# Nanobody variants against a DUF2007 domain-containing protein

Target, a DUF2007 domain-containing protein from a Flavobacteriales bacterium: MGNWTLIFSAGSPHEAEMVRGRLEEHGINAVVMDQGSRLYPPLADVGVYVEPDHAVRAMHILRNSSEA

Starting nanobody: QVQLVESGGGVVQTGDSLMLSCTVSGHSVSSLSAGWFRQTPRKQREFVAAINALDGSTIYGNSVKGRFTVSRDNAKNMVYLRMNSLKPEDTAVYFCAVTQLVDVTDDDESYFSYWGQGTQVTVSS

Predicted structure:
């Protein structure tokens, strides 16, 4: 909705929901959306989107996610 | 699950060119940002190059800028590193790495979640 921006391309809905949960723990609202055209190899991308004001902070949070 | 396999390493002479390949499975490479890092025996892992998801913008480490080119082939789901004008200082194990973050803006390896096992490049003087 609106001008939300893609920040993370997940390989599965489960992974996308884990990322969304991580962002919400840090106070960032996130939306999971299927980006899904099958124009690429058979795996469909599931996108995690945030409001533009949060994009830099969201990506910073996620770049340190070495936890399993 | 994303898996990466590097290939194309070997022993070459100073001034030679070499192209490394990284086969990506488990995710479309077009939706990933991909990078190359290298490790020498006595130093921390060094950033070499990255290519961003979607728009394909590139970033290079200062020591390789102008000599190395990172690229990808979305149809084959592969990432490449073309290395020209090789020097003994380029001798290292080269690792392919990818991230699902769509925009890599600096040389921080913490962006990258998936790593290959590495391929050795040795440049003789």
């Amino acid at each position: 909705m609106g001008n939300w921006t893609l920040i993370f391309s997940a390989g599965s809905p489960h992974e996308a929901e884990m990322v969304r949960g991580r962002l919400e723990e840090h106070g960032i609202n996130a939306v999971v959306m299927d980006q899904g055209s099958r124009l690429y190899p058979p795996l469909a991308d599931v996108g995690v989107y945030v409001e533009p004001d949060h994009a830099v902070r969201a990506m910073h949070i996620l770049r340190n996610s070495s936890e399993a | 699950q994303v898996q990466l396999v590097e290939s194309g390493g070997g022993v070459v002479q100073t001034g030679d060119s070499l192209m490394l390949s990284c086969t990506v499975s488990g995710h479309s490479v077009s939706s990933l940002s991909a990078g190359w890092f290298r490790q020498t025996p006595r130093k921390q892992r060094e950033f070499v190059a990255a290519i961003n998801a979607l728009d394909g913008s590139t970033i290079y480490g200062n020591s390789v800028k102008g000599r190395f080119t990172v690229s990808r082939d979305n149809a084959k789901n592969m990432v490449y590193l073309r290395m020209n004008s090789l020097k003994p200082e380029d001798t290292a194990v080269y690792f392919c790495a990818v991230t699902q973050l769509v925009d890599v803006t600096d040389d921080d390896e913490s962006y990258f979640s998936y790593w290959g096992q590495g391929t050795q490049v040795t440049v003789s003087s």

The site spans a target strand (Leu6 to Ala10), helical residues Glu15, Met59 and Leu62, and loop residues Asp45 and Arg63. The binder's CDR3 pairs with the strand through Gln100 and Val102, rests Leu101 between strand and helix, and meets target Arg63 with Asp108 and Tyr111. From CDR1, His27 and Ser31 reach target Ser9 and Asp45, respectively.

All structures and binding effects here are model predictions, and experiments could show otherwise. Numbering is sequential along each chain, with no antibody scheme applied. Each variant carries one swap in the binder and is compared with the reference, the best design so far.

## 1. Ser31 to Arg

Ser31, in CDR1, hydrogen-bonds to target Asp45. With Arg here, predicted affinity improves over the starting design. Arg31 forms a salt bridge with Asp45 and lies against target Gln35, so the gain plausibly comes from giving an acidic residue a charged partner. Elsewhere, binder Tyr111 gains a hydrogen bond to target His60, while Leu101 loses touch with target Arg63. This variant becomes the reference.

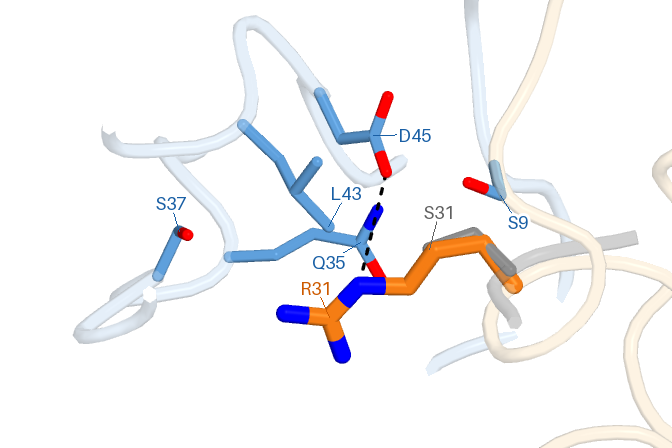
Ser31 to Arg near target Gln35 and Asp45, with the old side chain gray, the new one orange and target residues blue. The close-ups each come from a single predicted structure, whose polar contacts are dashed; the text counts only contacts that most of the models share.

## 2. Ser110 to Arg

Ser110, in CDR3, makes a backbone-to-backbone hydrogen bond with target Asn64. Carrying Arg, the modelled complex appears more stable than the reference. Arg110 adds hydrogen bonding from its backbone to Asn64 and lies along target Arg63. Contact from the long side chain may outweigh the repulsion between neighboring positive charges. The swap is kept.

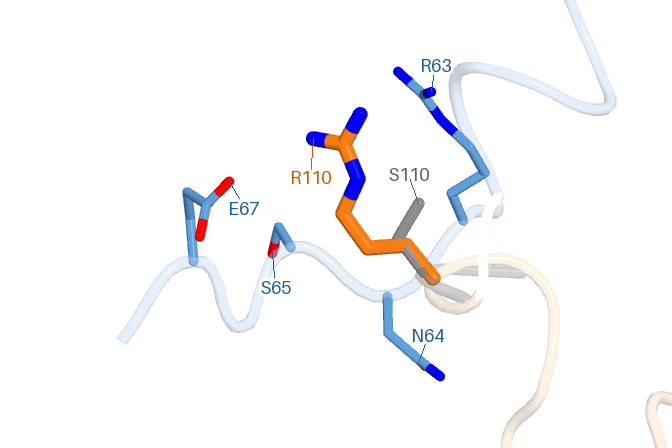
Ser110 to Arg beside target Arg63 and Asn64.

## 3. Arg110 to Leu

Arg110 rests against target Arg63 and bonds to Asn64 through its backbone. The predicted binding call for Leu is essentially no change. Leu110 touches both residues and preserves the backbone pairing, suggesting that a positive charge is dispensable in this setting. The reference keeps Arg.

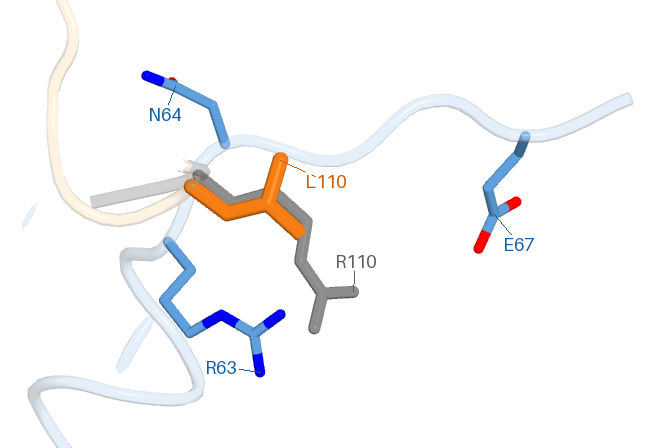
Arg110 to Leu beside target Arg63 and Asn64.

## 4. Arg110 to Tyr

Tyr now replaces the same Arg, neighbor to target Arg63 and Asn64. Following this swap, the binder is expected to bind about as tightly as the reference. Tyr110 maintains the backbone bonds to Asn64 and contacts target Arg63 and Ser66, so an aromatic ring seems able to supply comparable surface. Arg again stays.

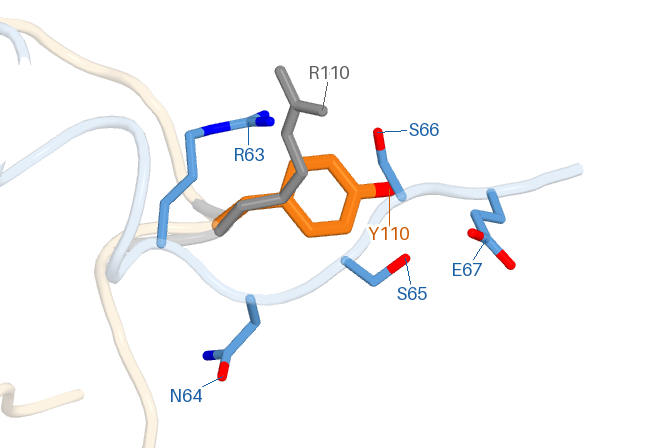
Arg110 to Tyr near target Arg63, Asn64 and Ser66.

## 5. Thr105 to Pro

Thr105, in CDR3, has no persistent contact with the target. Our model suggests that Pro enhances recognition. Its ring settles against target Met59, a suitable nonpolar partner, and may also stiffen the loop in a useful shape. Pro105 joins the reference.

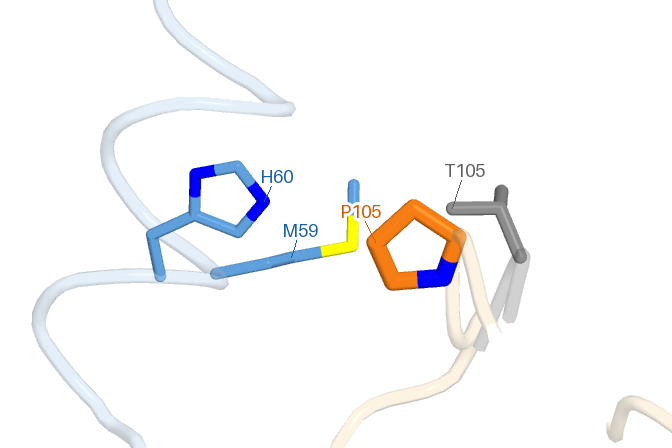
Thr105 to Pro near target Met59 and His60.

## 6. Arg110 to Ala

This swap trims the side chain lying along target Arg63 to a methyl group. Predicted binding after the swap is reduced. Ala110 still touches Arg63 and pairs with the Asn64 backbone, but its other bonding to Asn64 disappears, as does that of binder Ser113. A small residue probably supports this stretch of interface less well. Arg is retained.

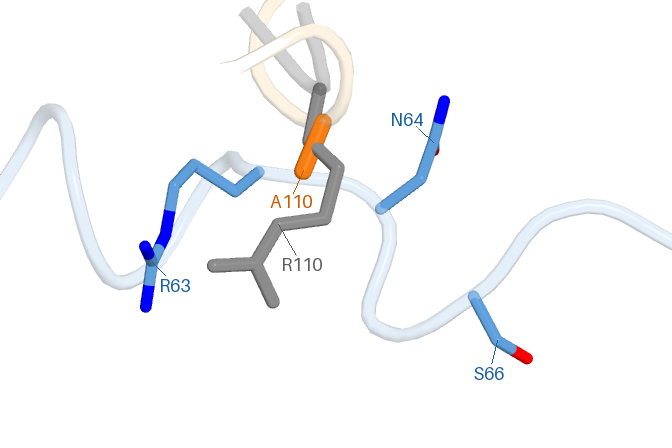
Arg110 to Ala beside target Arg63 and Asn64.

## 7. Val102 to Lys

Val102 sits against target Leu6 and Ile7 and pairs with the Ile7 backbone. With Lys, computed affinity diminishes relative to the reference. Lys102 keeps these contacts and reaches target Met59, but binder Pro105 leaves Met59 and Tyr111 lets go of target His60. Although binder Arg110 gains contact with target Asn64, a long, charged chain among nonpolar residues seems to unsettle the loop. Val stays.

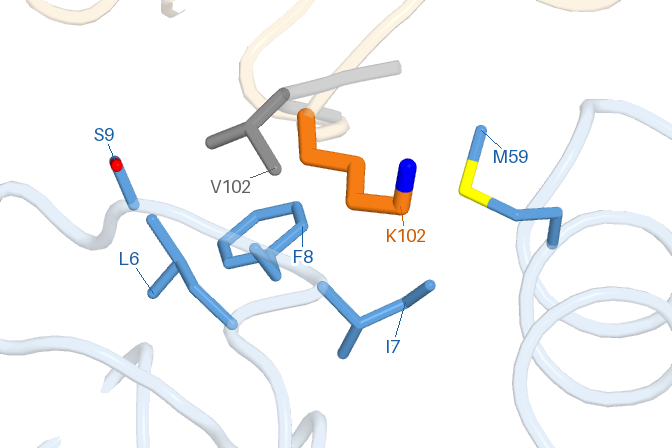
Val102 to Lys near target Leu6, Ile7 and Met59.

## 8. Asp103 to Trp

Asp103, in CDR3, only grazes target Met59. Carrying Trp, the complex is predicted to be more stable than the reference. Trp103 lies against Val56 and Met59 of the target helix, a hydrophobic surface that likely suits a broad ring better than a carboxylate. The swap is carried forward.

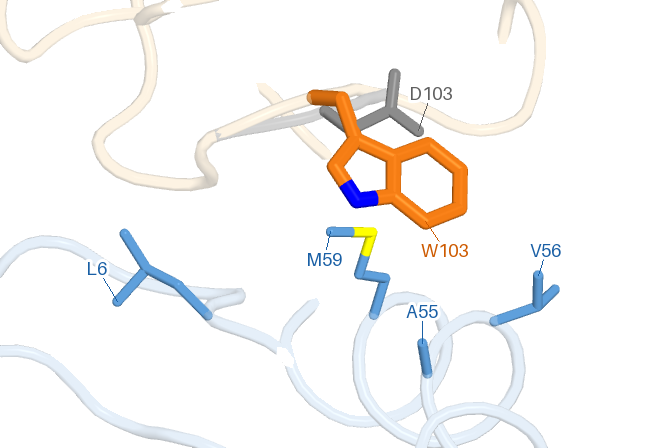
Asp103 to Trp near target Val56 and Met59.

## 9. Arg110 to Asp

This swap reverses the charge of the residue beside target Arg63 and Asn64. The computed binding call is a loss. Asp110 touches both and keeps the backbone pairing, yet forms no salt bridge with Arg63. Binder Tyr111 loses its close fit against target His60, and Phe112 its backbone bond to Asn64. Opposite charge apparently cannot compensate for a short side chain, and Arg remains.

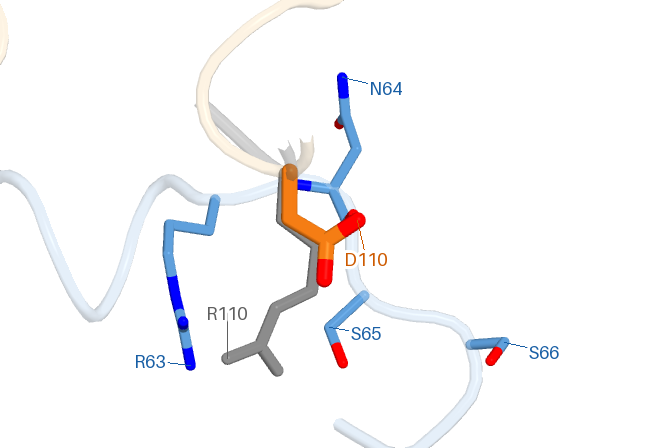
Arg110 to Asp beside target Arg63 and Asn64.

## 10. Pro105 to Phe

In the current reference, Pro105 contacts target Val56 and Met59. Following the swap to Phe, the binder is predicted to bind far less tightly. Phe105 touches the same residues, and binder Trp103 reaches target Ala55, but Tyr111 loses its hold on target His60. Extra bulk, or loss of the proline's backbone constraint, may disturb the loop. Pro is kept.

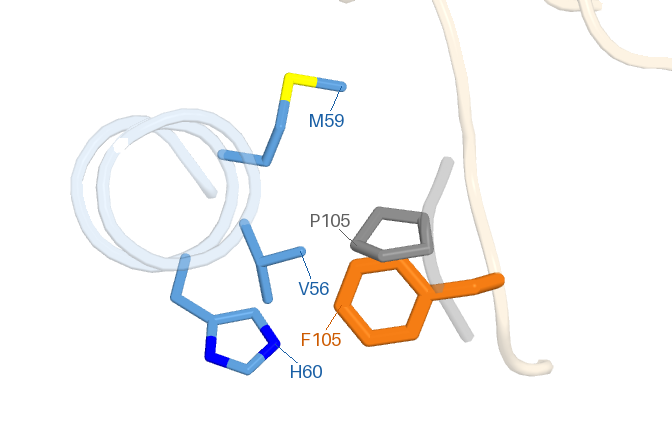
Pro105 to Phe near target Val56, Met59 and His60.

## 11. Gln100 to Ile

Gln100 touches target Phe8, pairs with the Ser9 backbone, and hydrogen-bonds through its side chain to that backbone and to Glu15. Our model suggests that Ile severely hinders recognition. The binder cannot be placed reliably, so no new contacts can be described. Losing the amide's hydrogen bonds is a plausible cause. Gln stays.

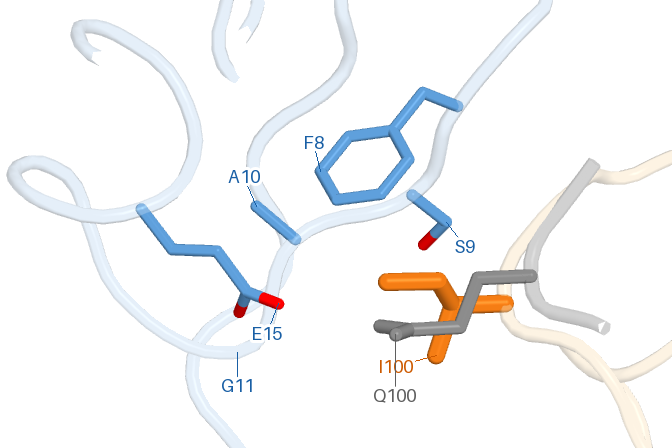
Gln100 to Ile near target Phe8, Ser9 and Glu15.

## 12. Arg110 to Ser

This swap restores the starting residue in place of the Arg lying along target Arg63. Predicted binding afterward is greatly reduced. Ser110 retains only the backbone pairing with target Asn64, and binder Arg31 sits less snugly against target Asp45. As with Ala and Asp, a short side chain seems insufficient. The reference is unchanged.

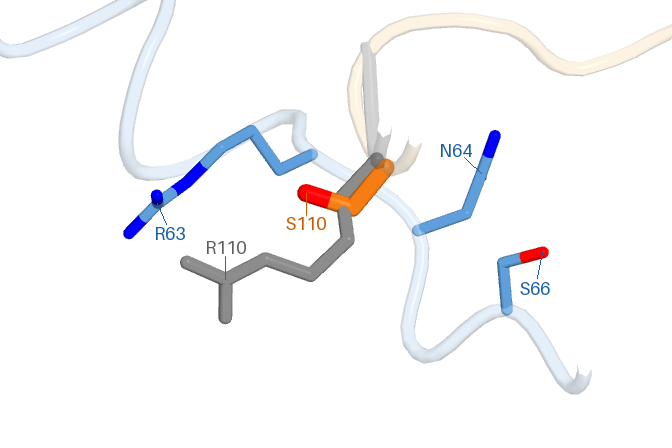
Arg110 to Ser near target Arg63 and Asn64.

## 13. Arg110 to Leu, with Trp103 and Pro105 present

Leu again replaces the Arg that meets target Arg63 and Asn64, now in a reference containing Trp103 and Pro105. Predicted affinity falls far below that of the reference. The binder docks differently, leaving Leu110 without lasting contact. Binder Asp107 and Glu109 engage target Arg63, while Val102, Trp103 and Pro105 lose contact with target Phe8, Val56 and Met59, respectively.

The contrast with variant 3 suggests that tolerance depends on the rest of the loop, though the contacts do not reveal why. Arg is retained.

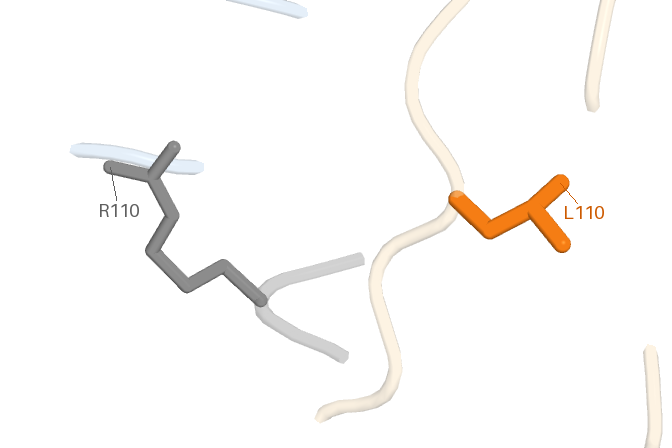
Arg110 to Leu, with the old binder laid onto the new pose and no target residue near enough to draw.

## 14. Pro105 to Thr

The starting Thr returns in place of the Pro resting on target Val56 and Met59. Carrying it, the modelled complex appears much less stable. Thr105 makes no sustained contact, and binder Arg110 loses some backbone bonding to target Asn64, although Trp103 reaches target Ala55. Together with the Phe result, this points to the value of a compact, rigid ring. Pro stays.

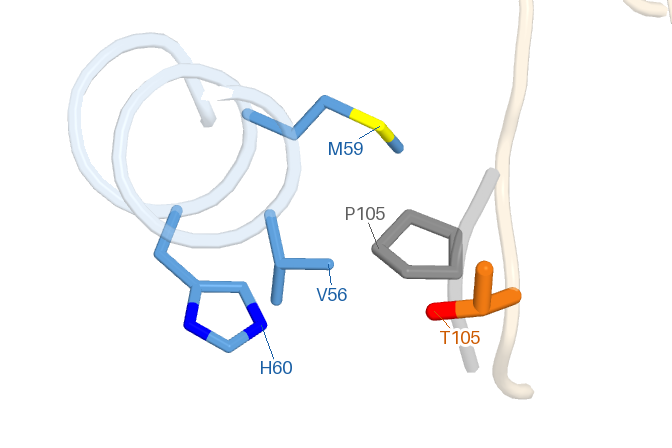
Pro105 to Thr near target Val56 and Met59.

## 15. Gln100 to Arg

Arg replaces the Gln that bonds to target Ser9 and Glu15. The predicted binding call is no appreciable change. Arg100 preserves the backbone pairing, runs along target Phe8, Ser9 and Ala10, and forms a salt bridge with Glu15. That bridge may offset the lost side-chain bond to the Ser9 backbone. The reference keeps Gln.

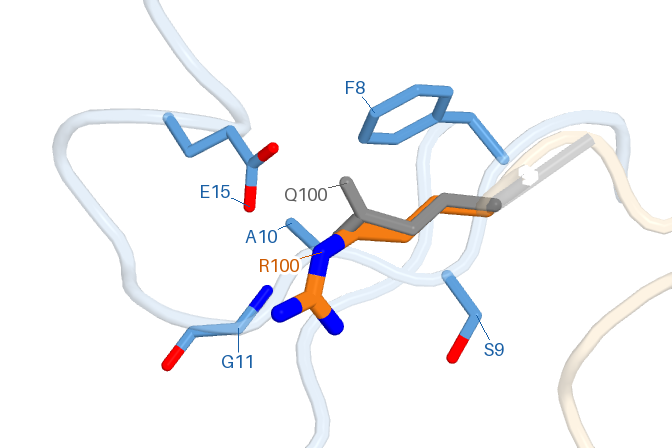
Gln100 to Arg near target Phe8, Ser9, Ala10 and Glu15.

## 16. Val102 to Phe

Val102 now contacts target Leu6, Ile7 and Phe8 and pairs with the Ile7 backbone. Following the swap to Phe, the binder is expected to bind less tightly. Phe102 keeps all of this and extends to target Ser9, while binder Trp103 reaches target Ala55. These contacts do not explain the loss, though Val's compact, branched shape may better suit strand pairing. Val remains.

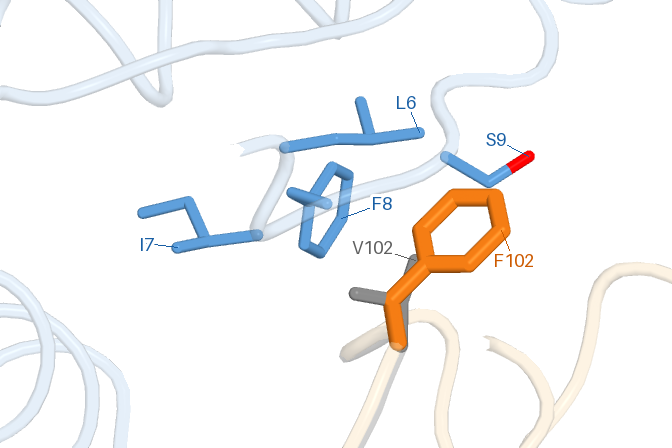
Val102 to Phe along target Leu6, Ile7, Phe8 and Ser9.

## 17. Leu101 to Tyr

Leu101 nestles among target Phe8, Met59 and Leu62. Our model suggests that Tyr strongly hinders recognition. Tyr101 meets the same residues, but binder Arg110 exchanges its backbone bonds to target Asn64 for a side-chain bond, and Tyr111 fits less closely against target His60. The larger, more polar ring may crowd this hydrophobic pocket and displace the loop. Leu is kept.

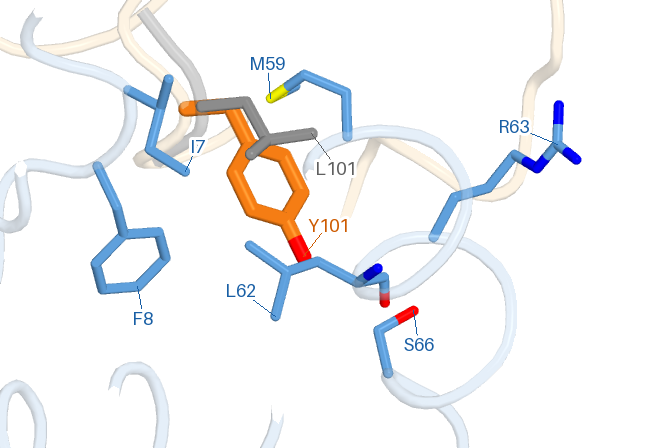
Leu101 to Tyr among target Phe8, Met59 and Leu62.

## 18. Gln100 to Trp

Trp replaces the amide that links to target Glu15 and the Ser9 backbone. Computed binding after the swap is sharply reduced. Trp100 contacts target Phe8 and Ser9 and keeps the backbone pairing, but the side-chain hydrogen bonds vanish. Taken with Ile and Arg, this suggests that the position needs a polar partner for Glu15. Gln stays.

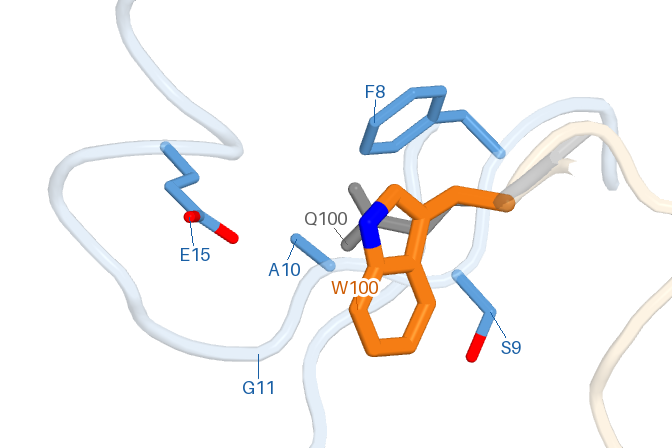
Gln100 to Trp near target Phe8, Ser9 and Glu15.

## 19. Tyr111 to Glu

Tyr111 lies across target Met59, His60 and Arg63 and hydrogen-bonds to His60. With Glu, predicted affinity is greatly diminished. No dependable binding arrangement emerges, possibly because a carboxylate cannot replace the ring's broad contact, even with Arg63 nearby. Tyr is retained.

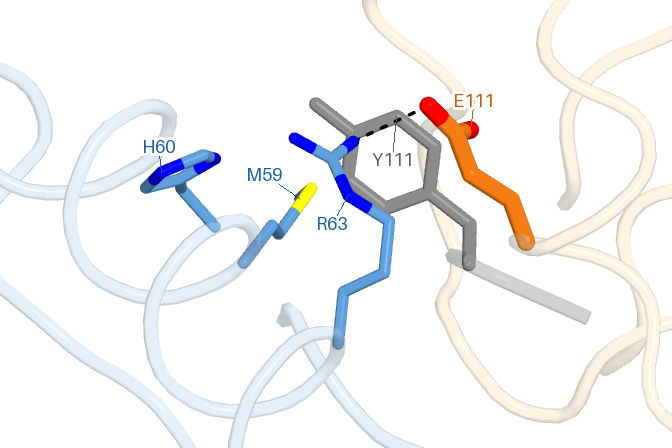
Tyr111 to Glu near target Met59, His60 and Arg63.

## Final design and preferences of the target

The best design is variant 8, combining Ser31 to Arg, Asp103 to Trp, Thr105 to Pro and Ser110 to Arg. It is predicted to bind far better than the starting nanobody, with a confidently modelled interface.

Final sequence: QVQLVESGGGVVQTGDSLMLSCTVSGHSVSRLSAGWFRQTPRKQREFVAAINALDGSTIYGNSVKGRFTVSRDNAKNMVYLRMNSLKPEDTAVYFCAVTQLVWVPDDDERYFSYWGQGTQVTVSS

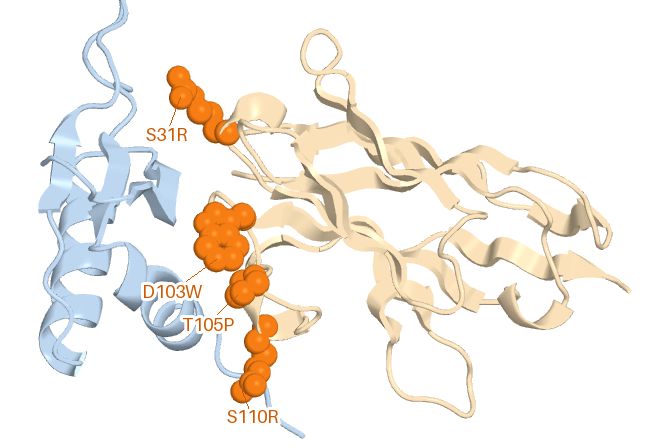
The whole final complex, with the target pale blue, the binder pale orange and side chains that differ from the start as orange spheres.

The predictions favor a CDR3 that pairs with the target strand while covering the adjacent helix. Binder position 100 needs a long, polar partner for target Glu15, either Gln or Arg. Leu101 suits the pocket of target Phe8, Met59 and Leu62, and compact Val102 suits the strand. Broad Trp103 and rigid Pro105 cover target Val56 and Met59, while Tyr111 engages target His60.

Around this core, the predictions favor salt bridges from binder Arg31 to target Asp45 and from binder Asp108 to target Arg63, although Asp108 was never varied. Position 110 prefers a long side chain against target Arg63, with its backbone bonded to Asn64. Arg is the best-supported choice, since Tyr matches it in its only test and Leu does so only in the earlier loop.

The predictions argue against Ile or Trp at 100, Tyr at 101, Lys or Phe at 102, Phe or Thr at 105, short residues at 110 and Glu at 111. Neither extra contact nor a nearby opposite charge is enough on its own, and several unfavorable swaps keep their own contacts while loosening the loop's hold on target His60 or Asn64.